Fitting a nanobody to the helices of KhpA

The starting design was a 118-residue nanobody that laid all three of its CDR loops against a helical face of KhpA, a bacterial RNA-binding protein. All structures and outcomes here were computed, so every statement about binding is a prediction from a modeled interface, not a measurement.

Target sequence: MVELVEYIAKNLVENPQKVEITSVKEKDELRITLRVEQNDMGKVIGKQGKIAKAIRSILKAVSLKENIKVNLEIEEIK

Starting nanobody: QVQLVETGGGLVQAGGSLRLSCATSGFIDGILKEGWYRQAPGKERELVASILLGGVLRYADSVKGRFTISRDNAKNTISLEMNSLKPDDTAVYYCNIKGLYNLDEDNWGQGTQVTVSS

Predicted complex (target, then binder):
């Protein structure tokens, strides 16, 4: 799951070396936080949030197949 | 297993057009990225165009404005329309699909030759 988020983010951004991912497992939920630099926020979110919605849809499909709930948060580094 | 078959290559004069098609068959449980790559003699394989997440398009700078990638879900085909072709576009063109549930799952076709004469 984390590797999937990493792959997607690095294919979207201009600076893949500044992609940071952390995760916390709580009971039945995996909370993933994706952090990118300010200039790459637009590439991960997309117009009207369409790219972020696509990412969350992919994670939902994988989460259903693996029977785990996944939450994705997208944040700016610093 | 997924099988990929490229068609539409050939010989064309500079300034001409070609449309490549990639027929996909078999089963893949989710597609993360799909696209076209090319390899010219003596060069490394390079990305030409891709579709990420079923909708995010990417083109190599050398083909922007001239090439268009698209997917037809009803026909299970990935197409590359190539316009204003140049001799530098001469290469073997490969179709590729990367699977969603196994990031090591890369599926390649046999390739189709595109030759652009001056």
């Amino acid at each position: 799951m984390v590797e999937l988020v990493e792959y997607i983010a690095k294919n979207l951004v201009e600076n893949p070396q500044k992609v940071e991912i952390t995760s916390v497992k709580e009971k039945d939920e995996l909370r993933i936080t994706l952090r990118v630099e300010q200039n790459d926020m637009g590439k991960v979110i997309g117009k009207q949030g369409k790219i972020a919605k696509a990412i969350r849809s992919i994670l939902k499909a994988v989460s259903l197949k693996e029977n785990i709930k996944v939450n994705l948060e997208i944040e700016e580094i610093k | 297993q997924v099988q990929l078959v490229e068609t539409g290559g050939g010989l064309v004069q500079a300034g001409g057009s070609l449309r490549l098609s990639c027929a996909t068959s078999g089963f893949i449980d989710g597609i993360l990225k799909e696209g076209w790559y090319r390899q010219a003699p003596g060069k490394e394989r390079e990305l030409v165009a891709s579709i990420l997440l079923g909708g995010v398009l990417r083109y190599a700078d050398s083909v922007k404005g001239r090439f268009t990638i698209s997917r037809d879900n009803a026909k299970n085909t990935i197409s590359l329309e190539m316009n204003s072709l140049k001799p530098d576009d001469t290469a073997v063109y490969y179709c590729n699909i990367k699977g969603l549930y196994n990031l090591d799952e890369d599926n390649w076709g046999q390739g189709t030759q595109v030759t652009v004469s001056s």

Numbering runs sequentially along each chain, without an antibody scheme. The nanobody's Leu32, Leu52, Leu53, Val56 and Leu100 covered a greasy surface including the target's Leu4, Ile8, Leu12, Ile51, Ile58 and Val62. Its Lys33 and Arg58 hydrogen-bonded to the target's Asn11, and its Asp29 formed a salt bridge with the target's Lys65. A script chose the replacements, applying each trial to the current lead, the best design up to that point.

The first trial was Glu105→Leu, at a CDR3 position with no stable hold on the target. Predicted affinity was neither raised nor lowered. The leucine found no partner either, which probably explains the indifference, although the nanobody's Val56 picked up the target's Leu12. The starting design remained the current lead.

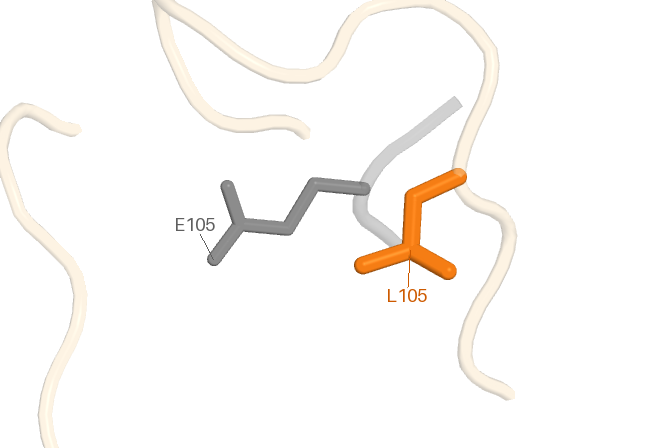
Glu105→Leu, with no target residue near enough to draw; close-ups show the old side chain in gray, the new one in orange and target residues in blue. Here and below, any dashes link polar atoms that lie close in one sampled model; the text follows the consensus of the predictions, so the two can differ.

Next came Asp29→Thr in CDR1 with Tyr101→Val in CDR3. The aspartate had paired with the target's Lys65, and the tyrosine had rested against Val62 and Lys65. The variant showed reduced predicted binding and was dropped. It could not be placed reliably on the target. Losing either the charge or the ring's reach might have been responsible.

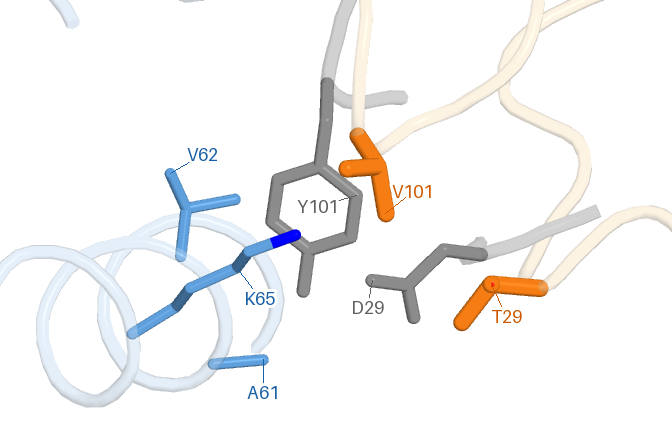
Tyr101→Val and Asp29→Thr, with the target's Ala61, Val62 and Lys65.

Leu53→Glu and Val56→Gly changed two CDR2 residues, which had touched the target's Ile8 and Ala54, and its Ile51, respectively. Modeled binding moved sharply downward, and the pair was discarded. No dependable binding position emerged. A charge facing hydrocarbon and a missing side chain were both plausible causes, which this trial could not separate.

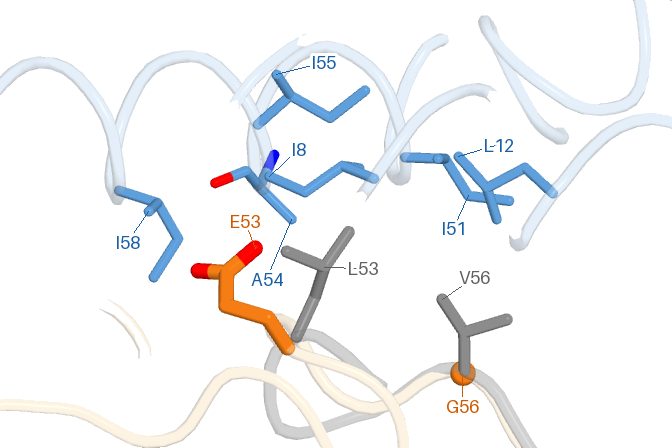
Leu53→Glu and Val56→Gly, overlaid on the earlier design's pose, with the target's Ile8, Leu12, Ile51 and Ala54.

Leu53→Phe alone put a ring where the leucine had met the target's Ile8 and Ala54. The predicted grip stayed about as it was, and leucine was retained. Phenylalanine also reached the target's Leu12, Ile55 and Ile58, but the nanobody's Val56 lost Ile51. The site apparently accepted a larger hydrophobe without rewarding it.

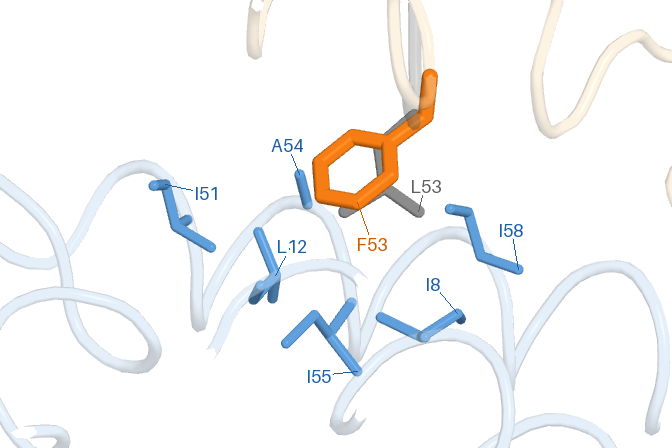
Leu53→Phe among the target's Ile8, Leu12, Ile51, Ala54, Ile55 and Ile58.

Lys33→Glu and Leu100→Glu replaced the CDR1 hydrogen-bond partner of the target's Asn11 and the CDR3 residue lying on its Leu4, Ile58 and Val62. Computed binding was far worse than that of the current lead, so neither was kept. The variant's placement was uncertain. Burying a carboxylate in that oily patch would be costly, though the charge reversal at 33 could also have mattered.

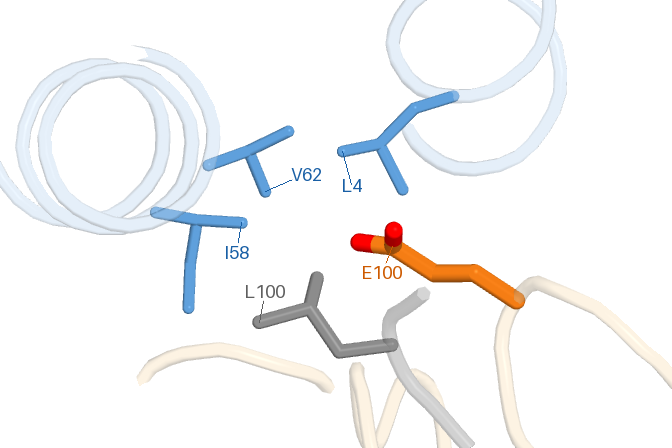
Leu100→Glu, overlaid on the earlier design's pose, with the target's Leu4, Ile58 and Val62.

The following trial, Lys33→His, again replaced the lysine bonded to the target's Asn11. Predicted affinity rose, and this became the current lead. Histidine hydrogen-bonded to the target's Tyr7 and lay against both Tyr7 and Asn11. A compact ring that could bond and pack at once seemed to suit this spot, even though the nanobody's Leu32 let go of Leu4 and its Leu103 of Glu3.

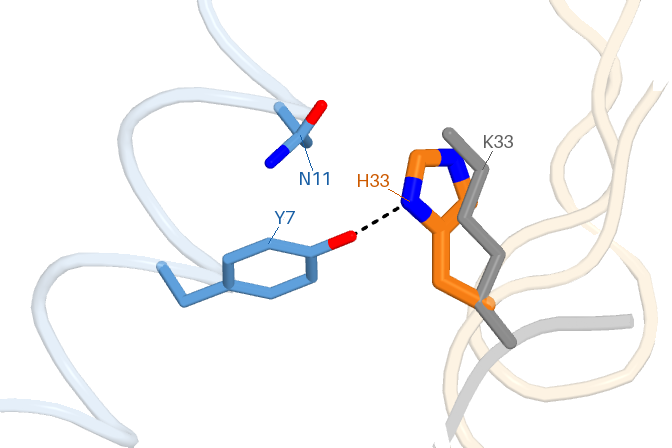
Lys33→His beside the target's Tyr7 and Asn11.

Gly55→Ile added a side chain at a CDR2 position that had made no consistent contact. The variant showed improved predicted binding and took over as the current lead. Isoleucine leaned on the target's Lys50, and the nanobody's Leu32 regained Leu4. Lysine has a long hydrocarbon stem beneath its charge, so the isoleucine probably extended the nonpolar interface.

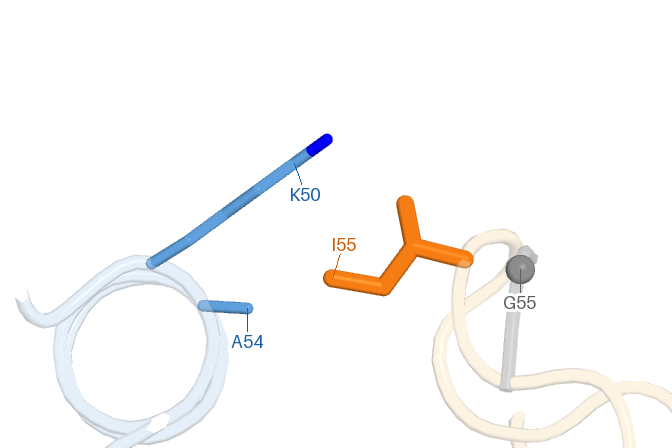
Gly55→Ile near the target's Lys50 and Ala54.

Leu52→Met altered the CDR2 residue covering the target's Asn11 and Leu12. In the model, binding moved downward, and leucine stayed. Methionine additionally reached Tyr7 and Ile8, but amid wider rearrangement the nanobody's Leu32 lost Ile8 and its His33 lost the bond to Tyr7. The longer chain may have intruded on its neighbors.

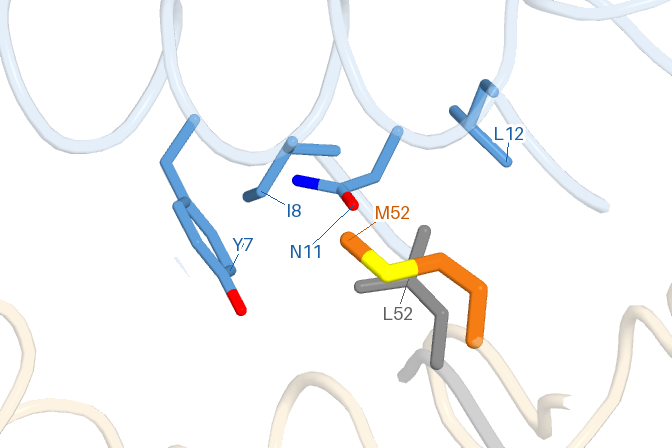
Leu52→Met with the target's Tyr7, Ile8, Asn11 and Leu12.

Arg58→Lys swapped a CDR2 arginine that by then hydrogen-bonded to the target's backbone at Asn11 and Leu12. The predicted hold was essentially unchanged, and the replacement was not adopted. Lysine kept only the bond to Asn11, suggesting that the one to Leu12 contributed little.

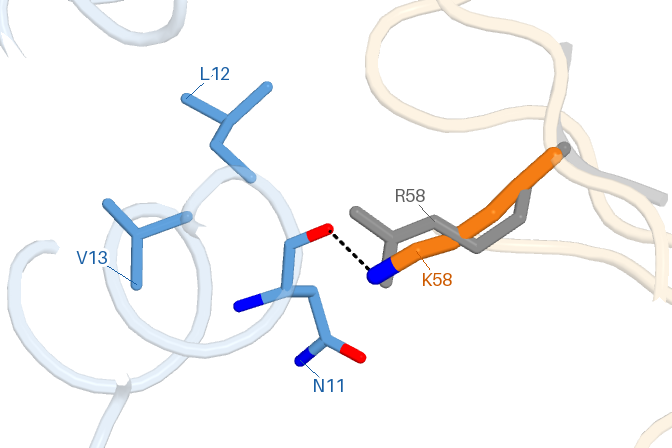
Arg58→Lys beside the target's Asn11, Leu12 and Val13.

Val56→Tyr came together with Tyr101→Asp. The valine had touched the target's Leu12 and Ile51, and the tyrosine its Val62 and Lys65. Expected binding was much worse than that of the current lead, and both were rejected. Tyr56 kept only Leu12, Asp101 made no lasting contact despite its potential to pair with Lys65, and the nanobody's Leu32 slipped off Tyr7 and Ile8. Lost packing was the likely cause, with neither replacement singled out.

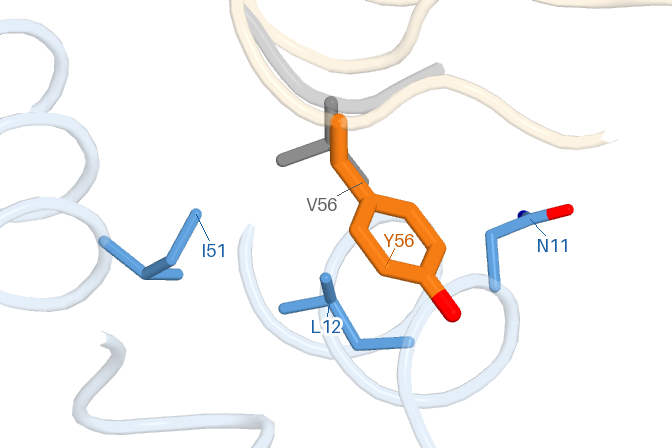
Val56→Tyr with the target's Asn11, Leu12 and Ile51.

His33→Gln and Lys98→Glu both concerned the target's Tyr7, which the histidine had bonded to and the CDR3 lysine had lain against. Predicted affinity fell steeply, leaving the current lead in place. The model found no convincing arrangement for the complex. Changing both partners may have left Tyr7 poorly held.

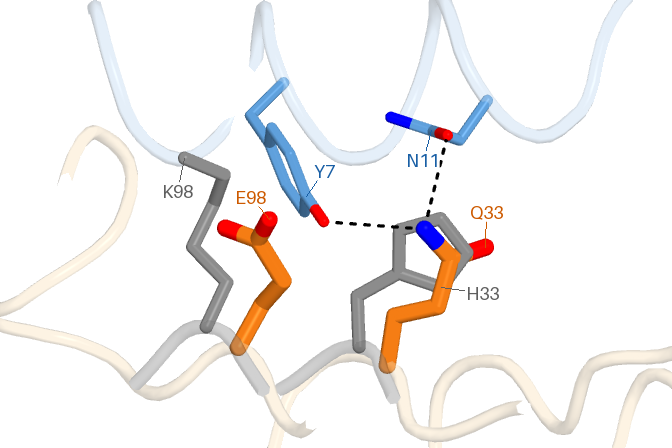
His33→Gln and Lys98→Glu around the target's Tyr7 and Asn11.

Lys98→Arg kept the positive charge on the side chain resting against the target's Tyr7. The variant showed about the same predicted binding, so lysine stayed. Arginine preserved the packing and added a hydrogen bond to Tyr7, but either long, basic residue seemed sufficient.

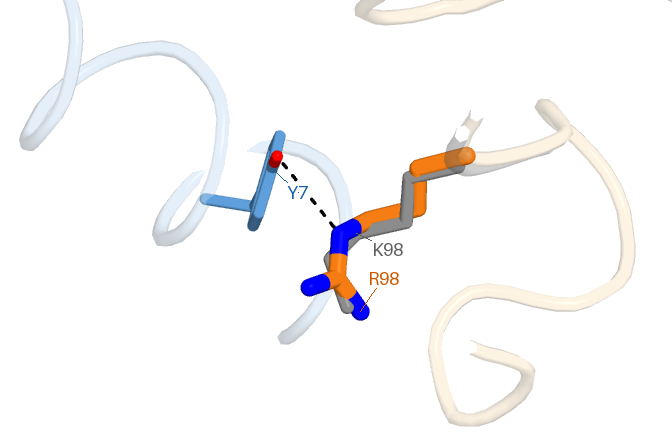
Lys98→Arg against the target's Tyr7.

Arg58→Ile was then combined with Leu100→Phe. The arginine had bonded to the target's backbone at Asn11 and Leu12, while the leucine at this stage touched the target's Leu4 and Ile58. Modeled binding moved upward, and both entered the current lead. The new isoleucine rested on Asn11, and Phe100 spanned the target's Leu4, Ile58 and Val62. Better nonpolar coverage plausibly outweighed the loss of the backbone bonds and of the Asp29 salt bridge, though this trial alone could not divide the credit.

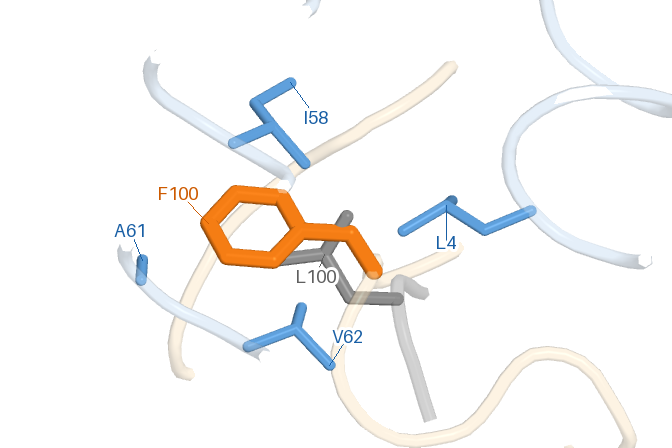
Leu100→Phe with the target's Leu4, Ile58, Ala61 and Val62.

Phe100→Leu reversed just one of those replacements, removing the ring from the target's Leu4, Ile58 and Val62. The predicted grip loosened, and phenylalanine was kept. Leucine touched only the target's Ile58, and the return of the Asp29 salt bridge did not compensate. This isolated a contribution from Phe100, probably through its broader coverage.

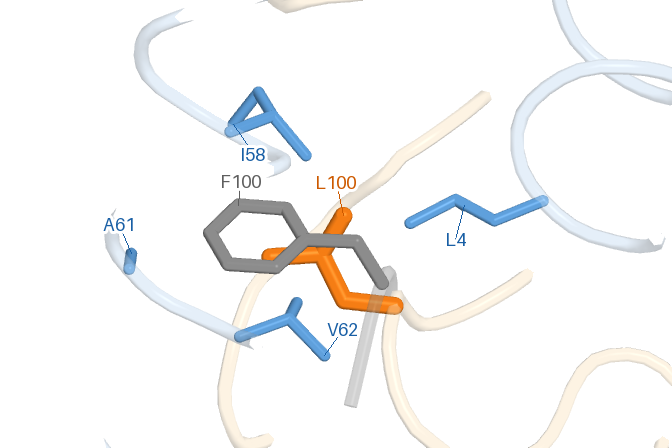
Phe100→Leu with the target's Leu4, Ile58, Ala61 and Val62.

Phe100→His offered the same three target residues a smaller, polar ring. Computed binding was worse than that of the current lead, which again stood. Histidine also met only the target's Ile58. The patch appeared to need nonpolar bulk, which a ring shape alone did not supply.

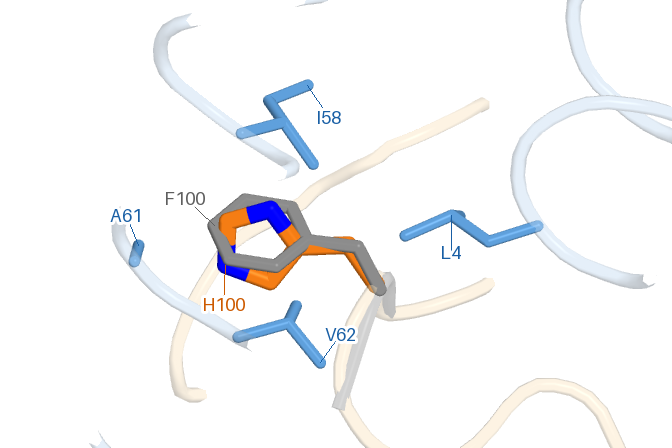
Phe100→His with the target's Leu4, Ile58, Ala61 and Val62.

Leu32→Trp enlarged the CDR1 residue seated on the target's Leu4, Tyr7 and Ile8. Predicted affinity dropped a long way, and the replacement was abandoned. Tryptophan kept those contacts and added Asn11, but the nanobody's His33 and Lys98 both lost Tyr7. Its bulk probably crowded them away.

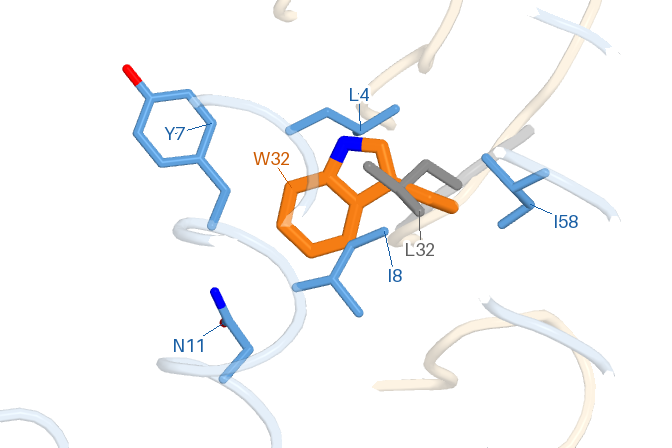
Leu32→Trp among the target's Leu4, Tyr7, Ile8, Asn11 and Ile58.

Leu52→Val shortened the side chain over the target's Asn11 and Leu12. The variant showed greatly reduced predicted binding and was set aside. Valine touched the same residues, so its own contacts did not explain the size of the drop. However, the nanobody's His33 switched its hydrogen bond from Tyr7 to Asn11. Since methionine had also disrupted the Tyr7 bond, leucine's shape may have helped position the histidine.

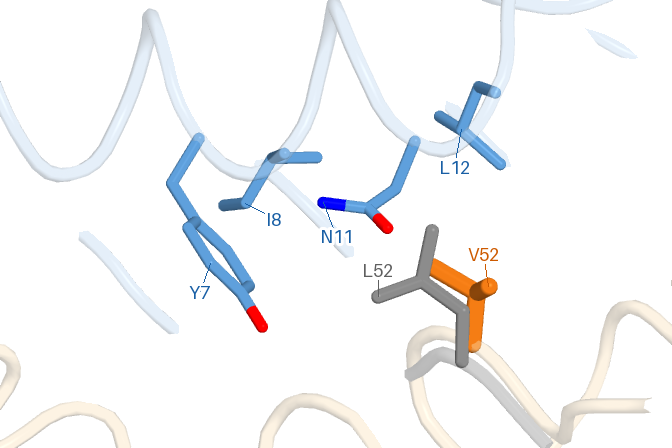
Leu52→Val with the target's Tyr7, Ile8, Asn11 and Leu12.

Tyr101→Gln replaced the ring that now lay along the target's Ala61, Val62 and Lys65. Modeled binding moved downward, and tyrosine stayed. Glutamine only grazed Val62 and Lys65, and the nanobody's Phe100 lost Leu4, although the Asp29 salt bridge reappeared. The tyrosine's broad face probably covered this helix in a way a slim polar chain could not.

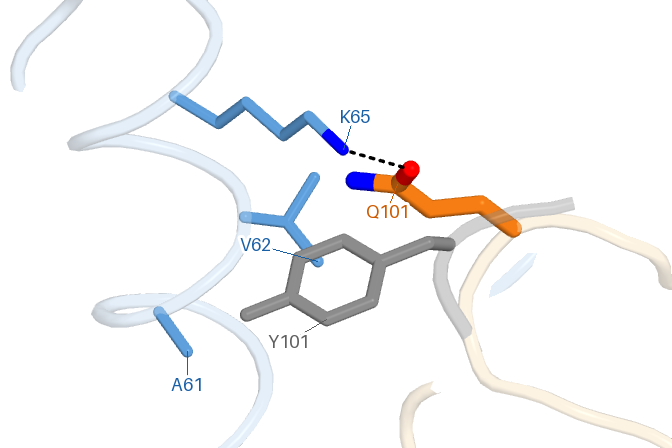
Tyr101→Gln with the target's Ala61, Val62 and Lys65.

The best design overall carried Lys33→His, Gly55→Ile, Arg58→Ile and Leu100→Phe. It was predicted to bind far better than the start, with a confidently modeled interface.

Final nanobody: QVQLVETGGGLVQAGGSLRLSCATSGFIDGILHEGWYRQAPGKERELVASILLGIVLIYADSVKGRFTISRDNAKNTISLEMNSLKPDDTAVYYCNIKGFYNLDEDNWGQGTQVTVSS

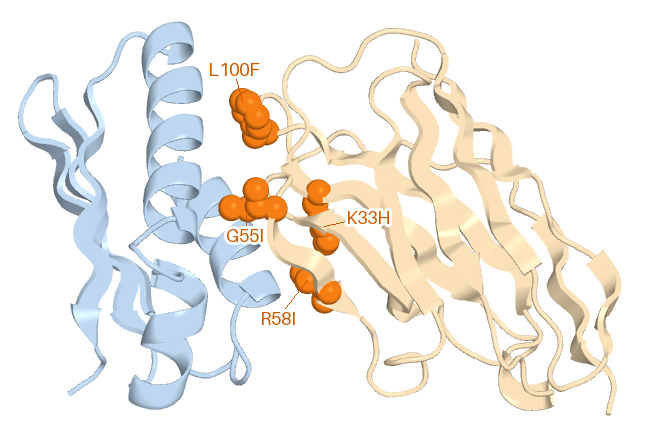
The whole final complex, with the target in pale blue, the nanobody in pale orange and side chains that differ from the start as orange spheres.

For this face of KhpA, the predictions favor well-fitted hydrophobic coverage. In CDR3, they favor phenylalanine at 100, over the target's Leu4, Ile58 and Val62, and tyrosine at 101, along its Ala61, Val62 and Lys65. In CDR2, they favor isoleucine at 55, against the target's Lys50 and Ile51, and accept leucine or phenylalanine at 53, near Ile8 and Ala54. The nanobody's Val56 and Ile58 completed that surface, though neither was shown to help on its own.

Around the target's Tyr7, the predictions favor histidine at nanobody position 33, lysine or arginine at 98, and leucines at 32 and 52. They argue against tryptophan at 32, methionine or valine at 52, and smaller or more polar residues at 100 and 101. Every variant that put a new acidic residue into the interface had much weaker predicted binding, although each carried a second replacement. Extra contacts and a restored salt bridge were no guarantee of a gain: the models favor filling the nonpolar patches while leaving the hold on Tyr7 intact.